A helical minibinder against dihydrofolate reductase

A surface that mixes hydrophobic side chains, charged groups and exposed loop backbone sets a binder a problem of balance: it must cover the nonpolar parts without leaving polar groups stripped of water and unpaired. The site considered here, on dihydrofolate reductase from Alcaligenaceae, is such a surface, and its partner is a minibinder of 76 residues.

Target sequence: MPPGPPIRLVVAYTDNRVIGRDGAMPWRLPADLAHFKRSTLGHPIIMGRKTWLSLGRPLPGRRNLVLSRDPAFAAPGAEHHATLEAALASCAQADLVCVIGGEQVFRLALPLADELIATEIHADLDGDTWFPPLPAGQWRETERLPQPPENGLAYDFVTYRRVPGTQAA

Starting binder: DFLSDEFSEEQKEASEELIEFVLNNPDLNEKFEKAEEFAKRFGIKNPQGFATRVLLVQDSKEELQKAVKTFLKAAQ

Computed backbone of the complex, before any changes:
Amino acid sequence: MPPGPPIRLVVAYTDNRVIGRDGAMPWRLPADLAHFKRSTLGHPIIMGRKTWLSLGRPLPGRRNLVLSRDPAFAAPGAEHHATLEAALASCAQADLVCVIGGEQVFRLALPLADELIATEIHADLDGDTWFPPLPAGQWRETERLPQPPENGLAYDFVTYRRVPGTQAA
Amino acid sequence: DFLSDEFSEEQKEASEELIEFVLNNPDLNEKFEKAEEFAKRFGIKNPQGFATRVLLVQDSKEELQKAVKTFLKAAQ
């Protein structure tokens, strides 16, 4: 069986690895939203139920795939899948698949992912969801683009690529 | 007339002003702040989530209208 399409994680996290608080981001970085759009447009996006609810509607220009084990879950304008594996299988013809959160979906996807497009926010913020630590020896930083500070926050756009031979699948 | 009669004239006018501001203003921070102020004004529970949506679809009048209608309806 040929391997599936490459998997890209797209995430912003703080120095203490916070990705969210109460269903929102605890920072205001409009330029990061533009970066997120550039990183995902034209590719399927996989997300958990809480991330879907925070968006309110499907993101245009992308297949929206929502993971929930609740068979009665409705995501109008999006596709519902019970598992990450089912969502990935439905994307077999895509050139690239993006995973956009939240915490549990990132934990499931990280062992399988090929690329991490990260925004690293140089602050410690209070939060209730986190991005997992990168396993030692599995990921290599390939690009780091410092950004002009925004709303009092310093941050970088960072690309990590998986070290060949370290994928779980 | 993307908002129906179930919405107030204040909501309709403010919505049109927000959408016009977003489509014509290049400053991302001002767009975000304007959208957050709009959300707080009309009781949208997650103002940053609404503002995030606005920026993610900022180039499409149709998508901005849909976002405003969806979030205002959820707030009622």

All structures and outcomes here are computed, so statements about binding express predicted interface quality and rest on no experiment.

In the starting model, binder helix 2 lies against target Pro30 and forms salt bridges with target Arg28. Helix 3 crosses the target's Leu33, Phe36 and Leu59, while helix 4 meets the target loop running from Gly56 to Pro60. Each mutant is made from, and compared with, the reference: the best design so far, initially the starting binder.

1. E63Y places an aromatic ring in binder helix 4, where Glu63 rests against target Pro60. When it is introduced into the reference, predicted binding declines sharply. The mutant has no reliable docked position, so contacts cannot explain the loss, although the ring may be too bulky beside this loop. Glu63 stays.

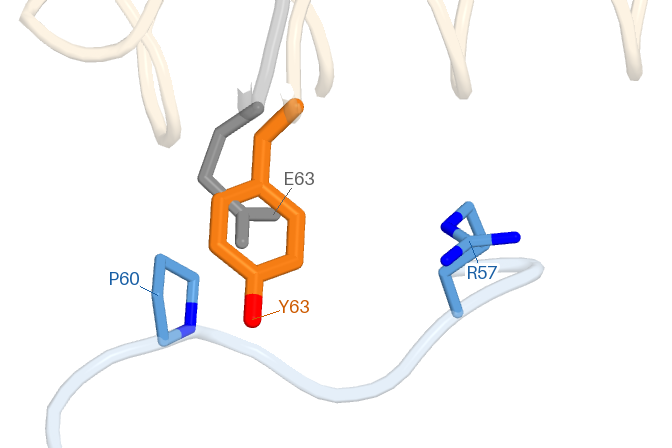
E63Y beside target Arg57 and Pro60, with the old side chain in gray, the new one in orange and target residues in blue. Throughout, dashed lines are the polar contacts of just the one model drawn; the text follows the consensus of the predictions, so the two can differ.

2. D27F replaces a binder loop aspartate that has no lasting contact with the target. For predicted binding, the edit is detrimental and is dropped. The arrangement of the complex becomes uncertain. The cause may be indirect, since aspartate often stabilizes turns and helix ends in ways that phenylalanine cannot.

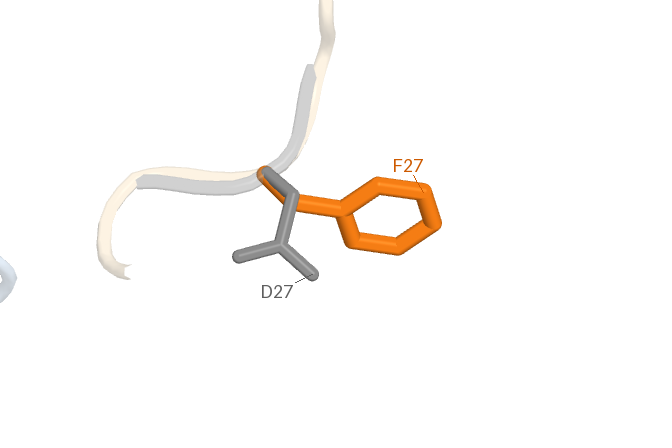
D27F, with no target residue near enough to draw.

3. L55K puts a charge in binder helix 3, where Leu55 lies against target Pro30 and Leu33. The computed result points to a large loss in affinity, and leucine is retained. No dependable binding mode emerges, plausibly because lysine would have to shed water against two nonpolar side chains that cannot compensate its charge.

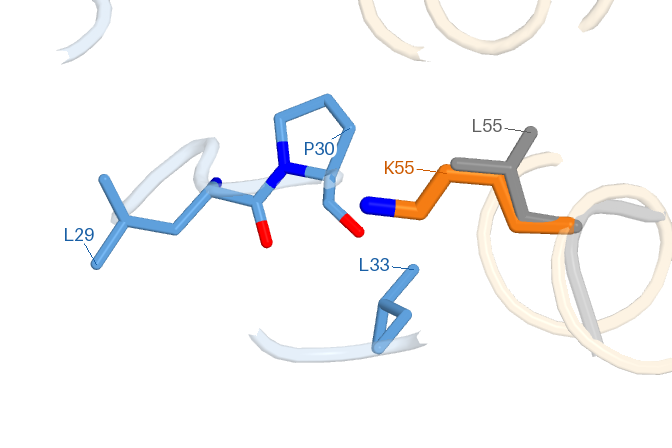
L55K laid onto the reference pose, with target Leu29, Pro30 and Leu33.

4. E63F and T70D alter two helix 4 residues that touch target Pro60 and Arg57, respectively. When both enter the reference, modelled binding declines, and neither is kept. Aspartate could in principle pair with the arginine, but the binder cannot be placed with confidence. The result echoes the earlier ring at position 63, though either edit could be responsible.

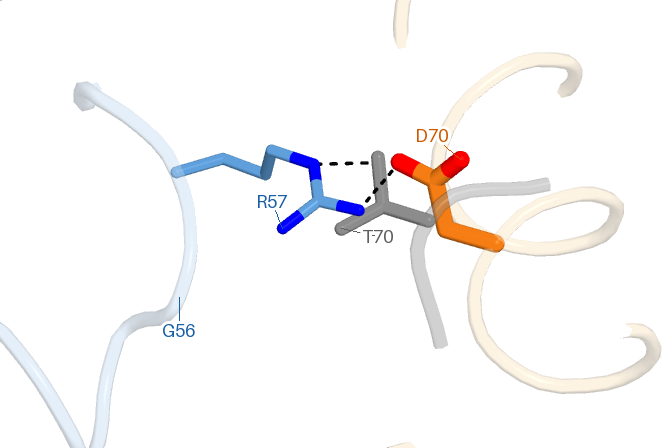
T70D with target Gly56 and Arg57.

5. R53E reverses a charge in helix 3, and A67Y enlarges a residue in helix 4. Binder Arg53 hydrogen-bonds to the backbone of target Arg57 and Pro58 while lying against the like-charged Arg57, which binder Ala67 only grazes. For predicted binding, the pair is strongly detrimental and is discarded. The complex is poorly defined. Glutamate would remove the repulsion but cannot donate those hydrogen bonds, and tyrosine may crowd the loop.

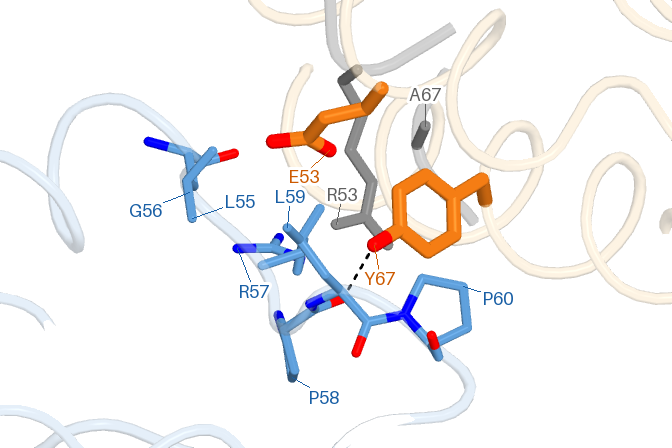
R53E and A67Y with the target stretch from Leu55 to Pro60.

6. A67R changes only the alanine that grazes target Arg57. The prediction reads as a probable large loss in affinity, so the reference stands. No clear docking geometry is found. A long cationic side chain next to the target's arginine could suffer both crowding and repulsion.

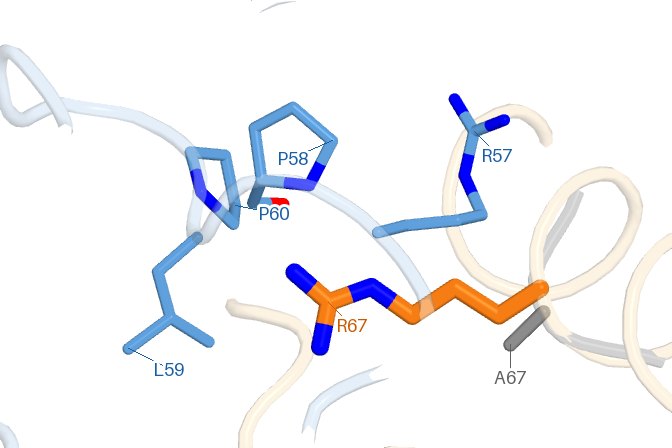
A67R laid onto the reference pose, with target Arg57, Pro58, Leu59 and Pro60.

7. L28E and R53E introduce glutamates in place of binder Leu28, which covers target Pro30, and binder Arg53, which bonds to the target loop's backbone. With these in the reference, expected binding declines, and both are set aside. The binder's placement is again unresolved. Both mutants carrying R53E lose ground, but each has a second edit, so its own cost is unknown.

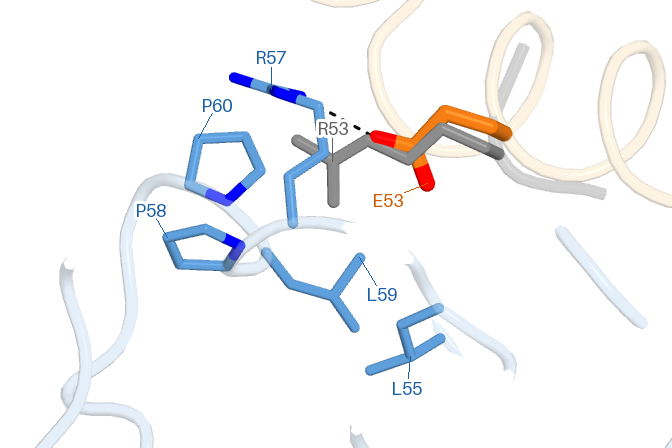
R53E with target Leu55, Arg57, Pro58, Leu59 and Pro60.

8. G49M adds a side chain to binder helix 3, where Gly49 makes no persistent target contact. For predicted binding, the edit is beneficial, and this mutant becomes the reference. Met49 reaches target Ala24 and Ser54. Its flexible, nonpolar chain probably fills vacant space, and replacing glycine may also steady the helix.

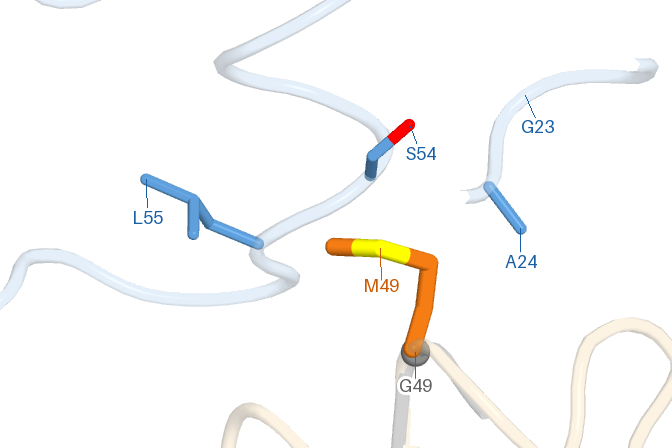
G49M with target Gly23, Ala24, Ser54 and Leu55.

9. T52Y and E63W put large rings where binder Thr52 meets target Leu33 and binder Glu63 meets target Pro60. The modelled outcome is most likely a steep fall in affinity, and neither edit is carried forward. There is no trustworthy structure to inspect. Excess bulk at either position is plausible, and the loss agrees with the earlier aromatic edits at 63.

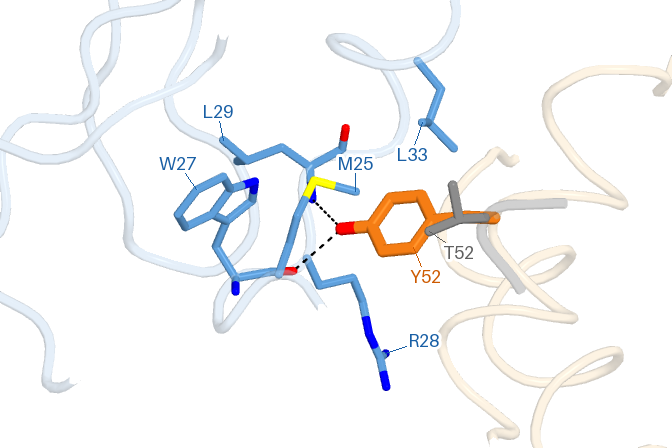
T52Y with target Met25, Trp27, Arg28, Leu29 and Leu33.

10. T52V and A67V place valines at binder Thr52, against target Leu33, and binder Ala67, at the edge of target Arg57. When they are introduced, predicted binding improves greatly, and both join G49M in the reference. Val52 touches target Met25 as well as Leu33, while Val67 still only brushes Arg57. Binder Arg53 gains a backbone hydrogen bond to target Leu55 and contacts with target Leu55 and Leu59. Binder Arg53 and Thr70 stop packing against target Arg57, and binder Phe32 leaves target Leu33. Valine keeps threonine's shape while exchanging a hydroxyl for a methyl, which should suit a nonpolar patch, but the credit cannot be divided between the edits.

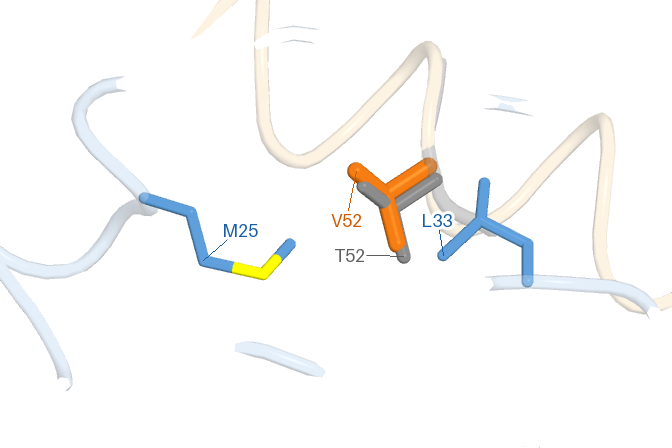
T52V with target Met25 and Leu33.

11. L55F and T70N alter binder Leu55, on target Pro30 and Leu33, and binder Thr70, now hydrogen-bonded to target Arg57. For computed binding, the combination is severely detrimental and is not adopted. Phe55 keeps the leucine's partners, and Asn70 lies against target Arg57 and bonds to the backbone of target Gly56. Binder Phe32 and Arg53 regain their earlier contacts, but binder Leu56 loses target Leu33, and binder Phe71 loses target Leu55 and Gly56. Either edit may be displacing its neighbours.

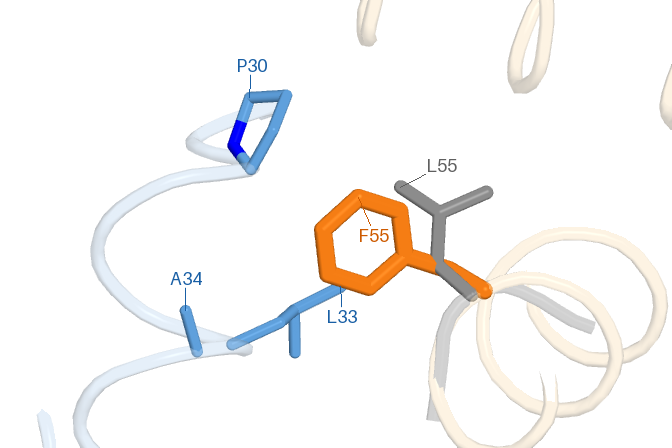
L55F with target Pro30, Leu33 and Ala34.

12. N29M removes the helix 2 amide that hydrogen-bonds to target Asn151. The prediction suggests a large loss in affinity, and Asn29 stays. Met29 touches target Pro30 and Asn151 without that bond, and binder Leu56 parts from target Leu33. Nonpolar contact seems a poor substitute for a matched polar interaction here.

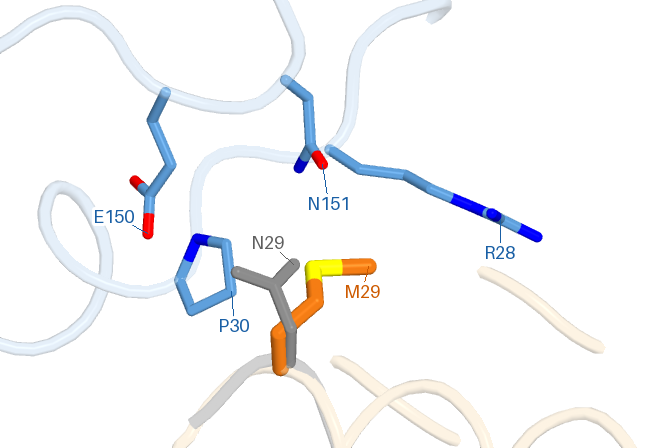
N29M with target Arg28, Pro30, Glu150 and Asn151.

13. R53M replaces the binder arginine that bonds to the backbone of target Leu55, Arg57 and Pro58, touches target Leu55 and Leu59, and sits near the charge of Arg57. When it is introduced, modelled binding improves, and the mutant becomes the reference. Met53 keeps both leucine contacts, binder Phe32 recovers target Leu33, and binder Phe71 loses target Gly56. Relief from repulsion and from burying a charge apparently outweighs the lost hydrogen bonds. Glutamate, tried earlier, would still leave a charge beside the leucines.

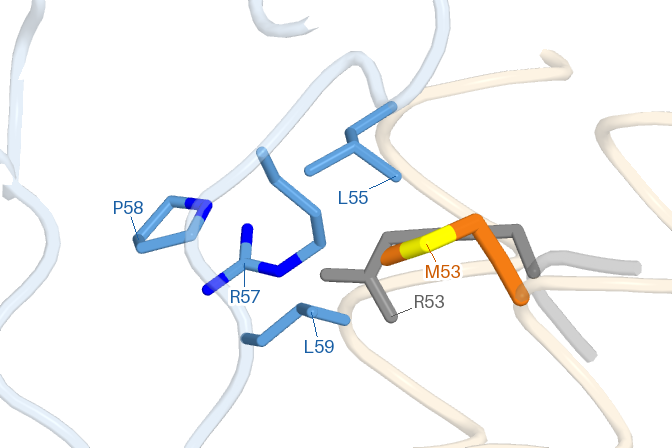
R53M with target Leu55, Arg57, Pro58 and Leu59.

14. L28T shortens the helix 2 side chain lying on target Pro30. For predicted binding, the edit is neutral, and the reference keeps leucine. Thr28 still touches the proline, although binder Phe32 loses target Pro30 and Leu33. The contacts do not explain why these losses cost so little.

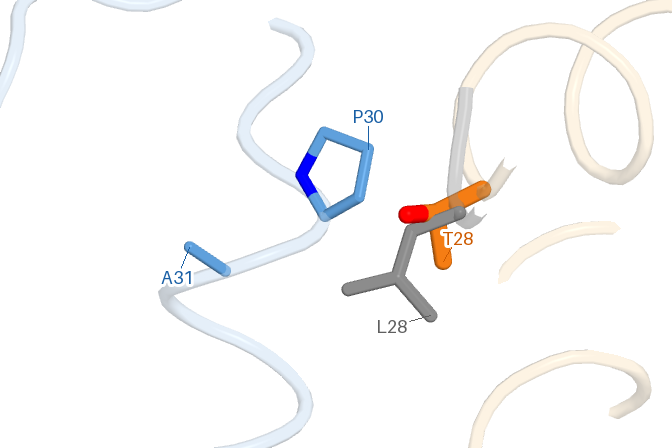
L28T with target Pro30 and Ala31.

15. A14S adds a hydroxyl in binder helix 1, where Ala14 has no regular target contact. The computed reading is probably no real difference in affinity, and the edit is left out. Ser14 also finds no partner on the target, as might be expected of a small change outside the interface.

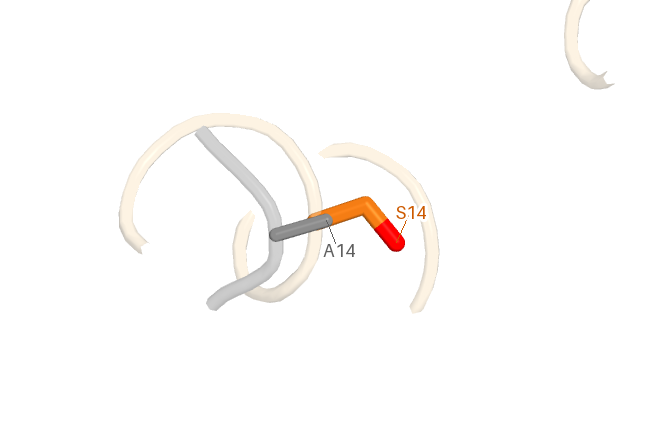
A14S, with no target residue within drawing range.

The best design overall carries G49M, T52V, R53M and A67V. Its interface is modelled with confidence, and it is predicted to bind far better than the starting binder.

Final binder: DFLSDEFSEEQKEASEELIEFVLNNPDLNEKFEKAEEFAKRFGIKNPQMFAVMVLLVQDSKEELQKVVKTFLKAAQ

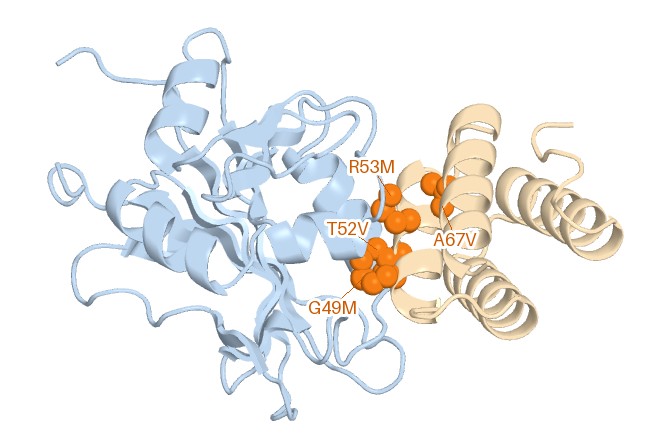
The final complex, with the target in pale blue, the binder in pale orange and the side chains changed from the start as orange spheres.

The predictions favor a binder whose helix 3 presents aliphatic side chains of moderate size. Met49 covers target Ala24 and Ser54, and Met53 meets target Leu55 and Leu59. The binder's Val52, Leu55 and Leu56 gather around target Leu33, extending to target Pro30 and Phe36. On helix 4, a compact Val67 and Thr70 sit against target Arg57.

Polar contacts surround this centre. The predictions favor keeping the hydrogen bond from binder Asn29 to target Asn151. Binder Glu33 and Glu36 pair with target Arg28, binder Asp59 pairs with target Lys37, and binder Asn46 and Gln48 bond to target backbone, although no mutant tests these.

On the binder, the predictions argue against positive charge at 53, 55 or 67, aromatic rings at 63, and phenylalanine in place of loop Asp27. Rings at 52, 55 or 67, glutamate at 28 or 53, and aspartate or asparagine at 70 are also suspect, but are seen only in paired edits.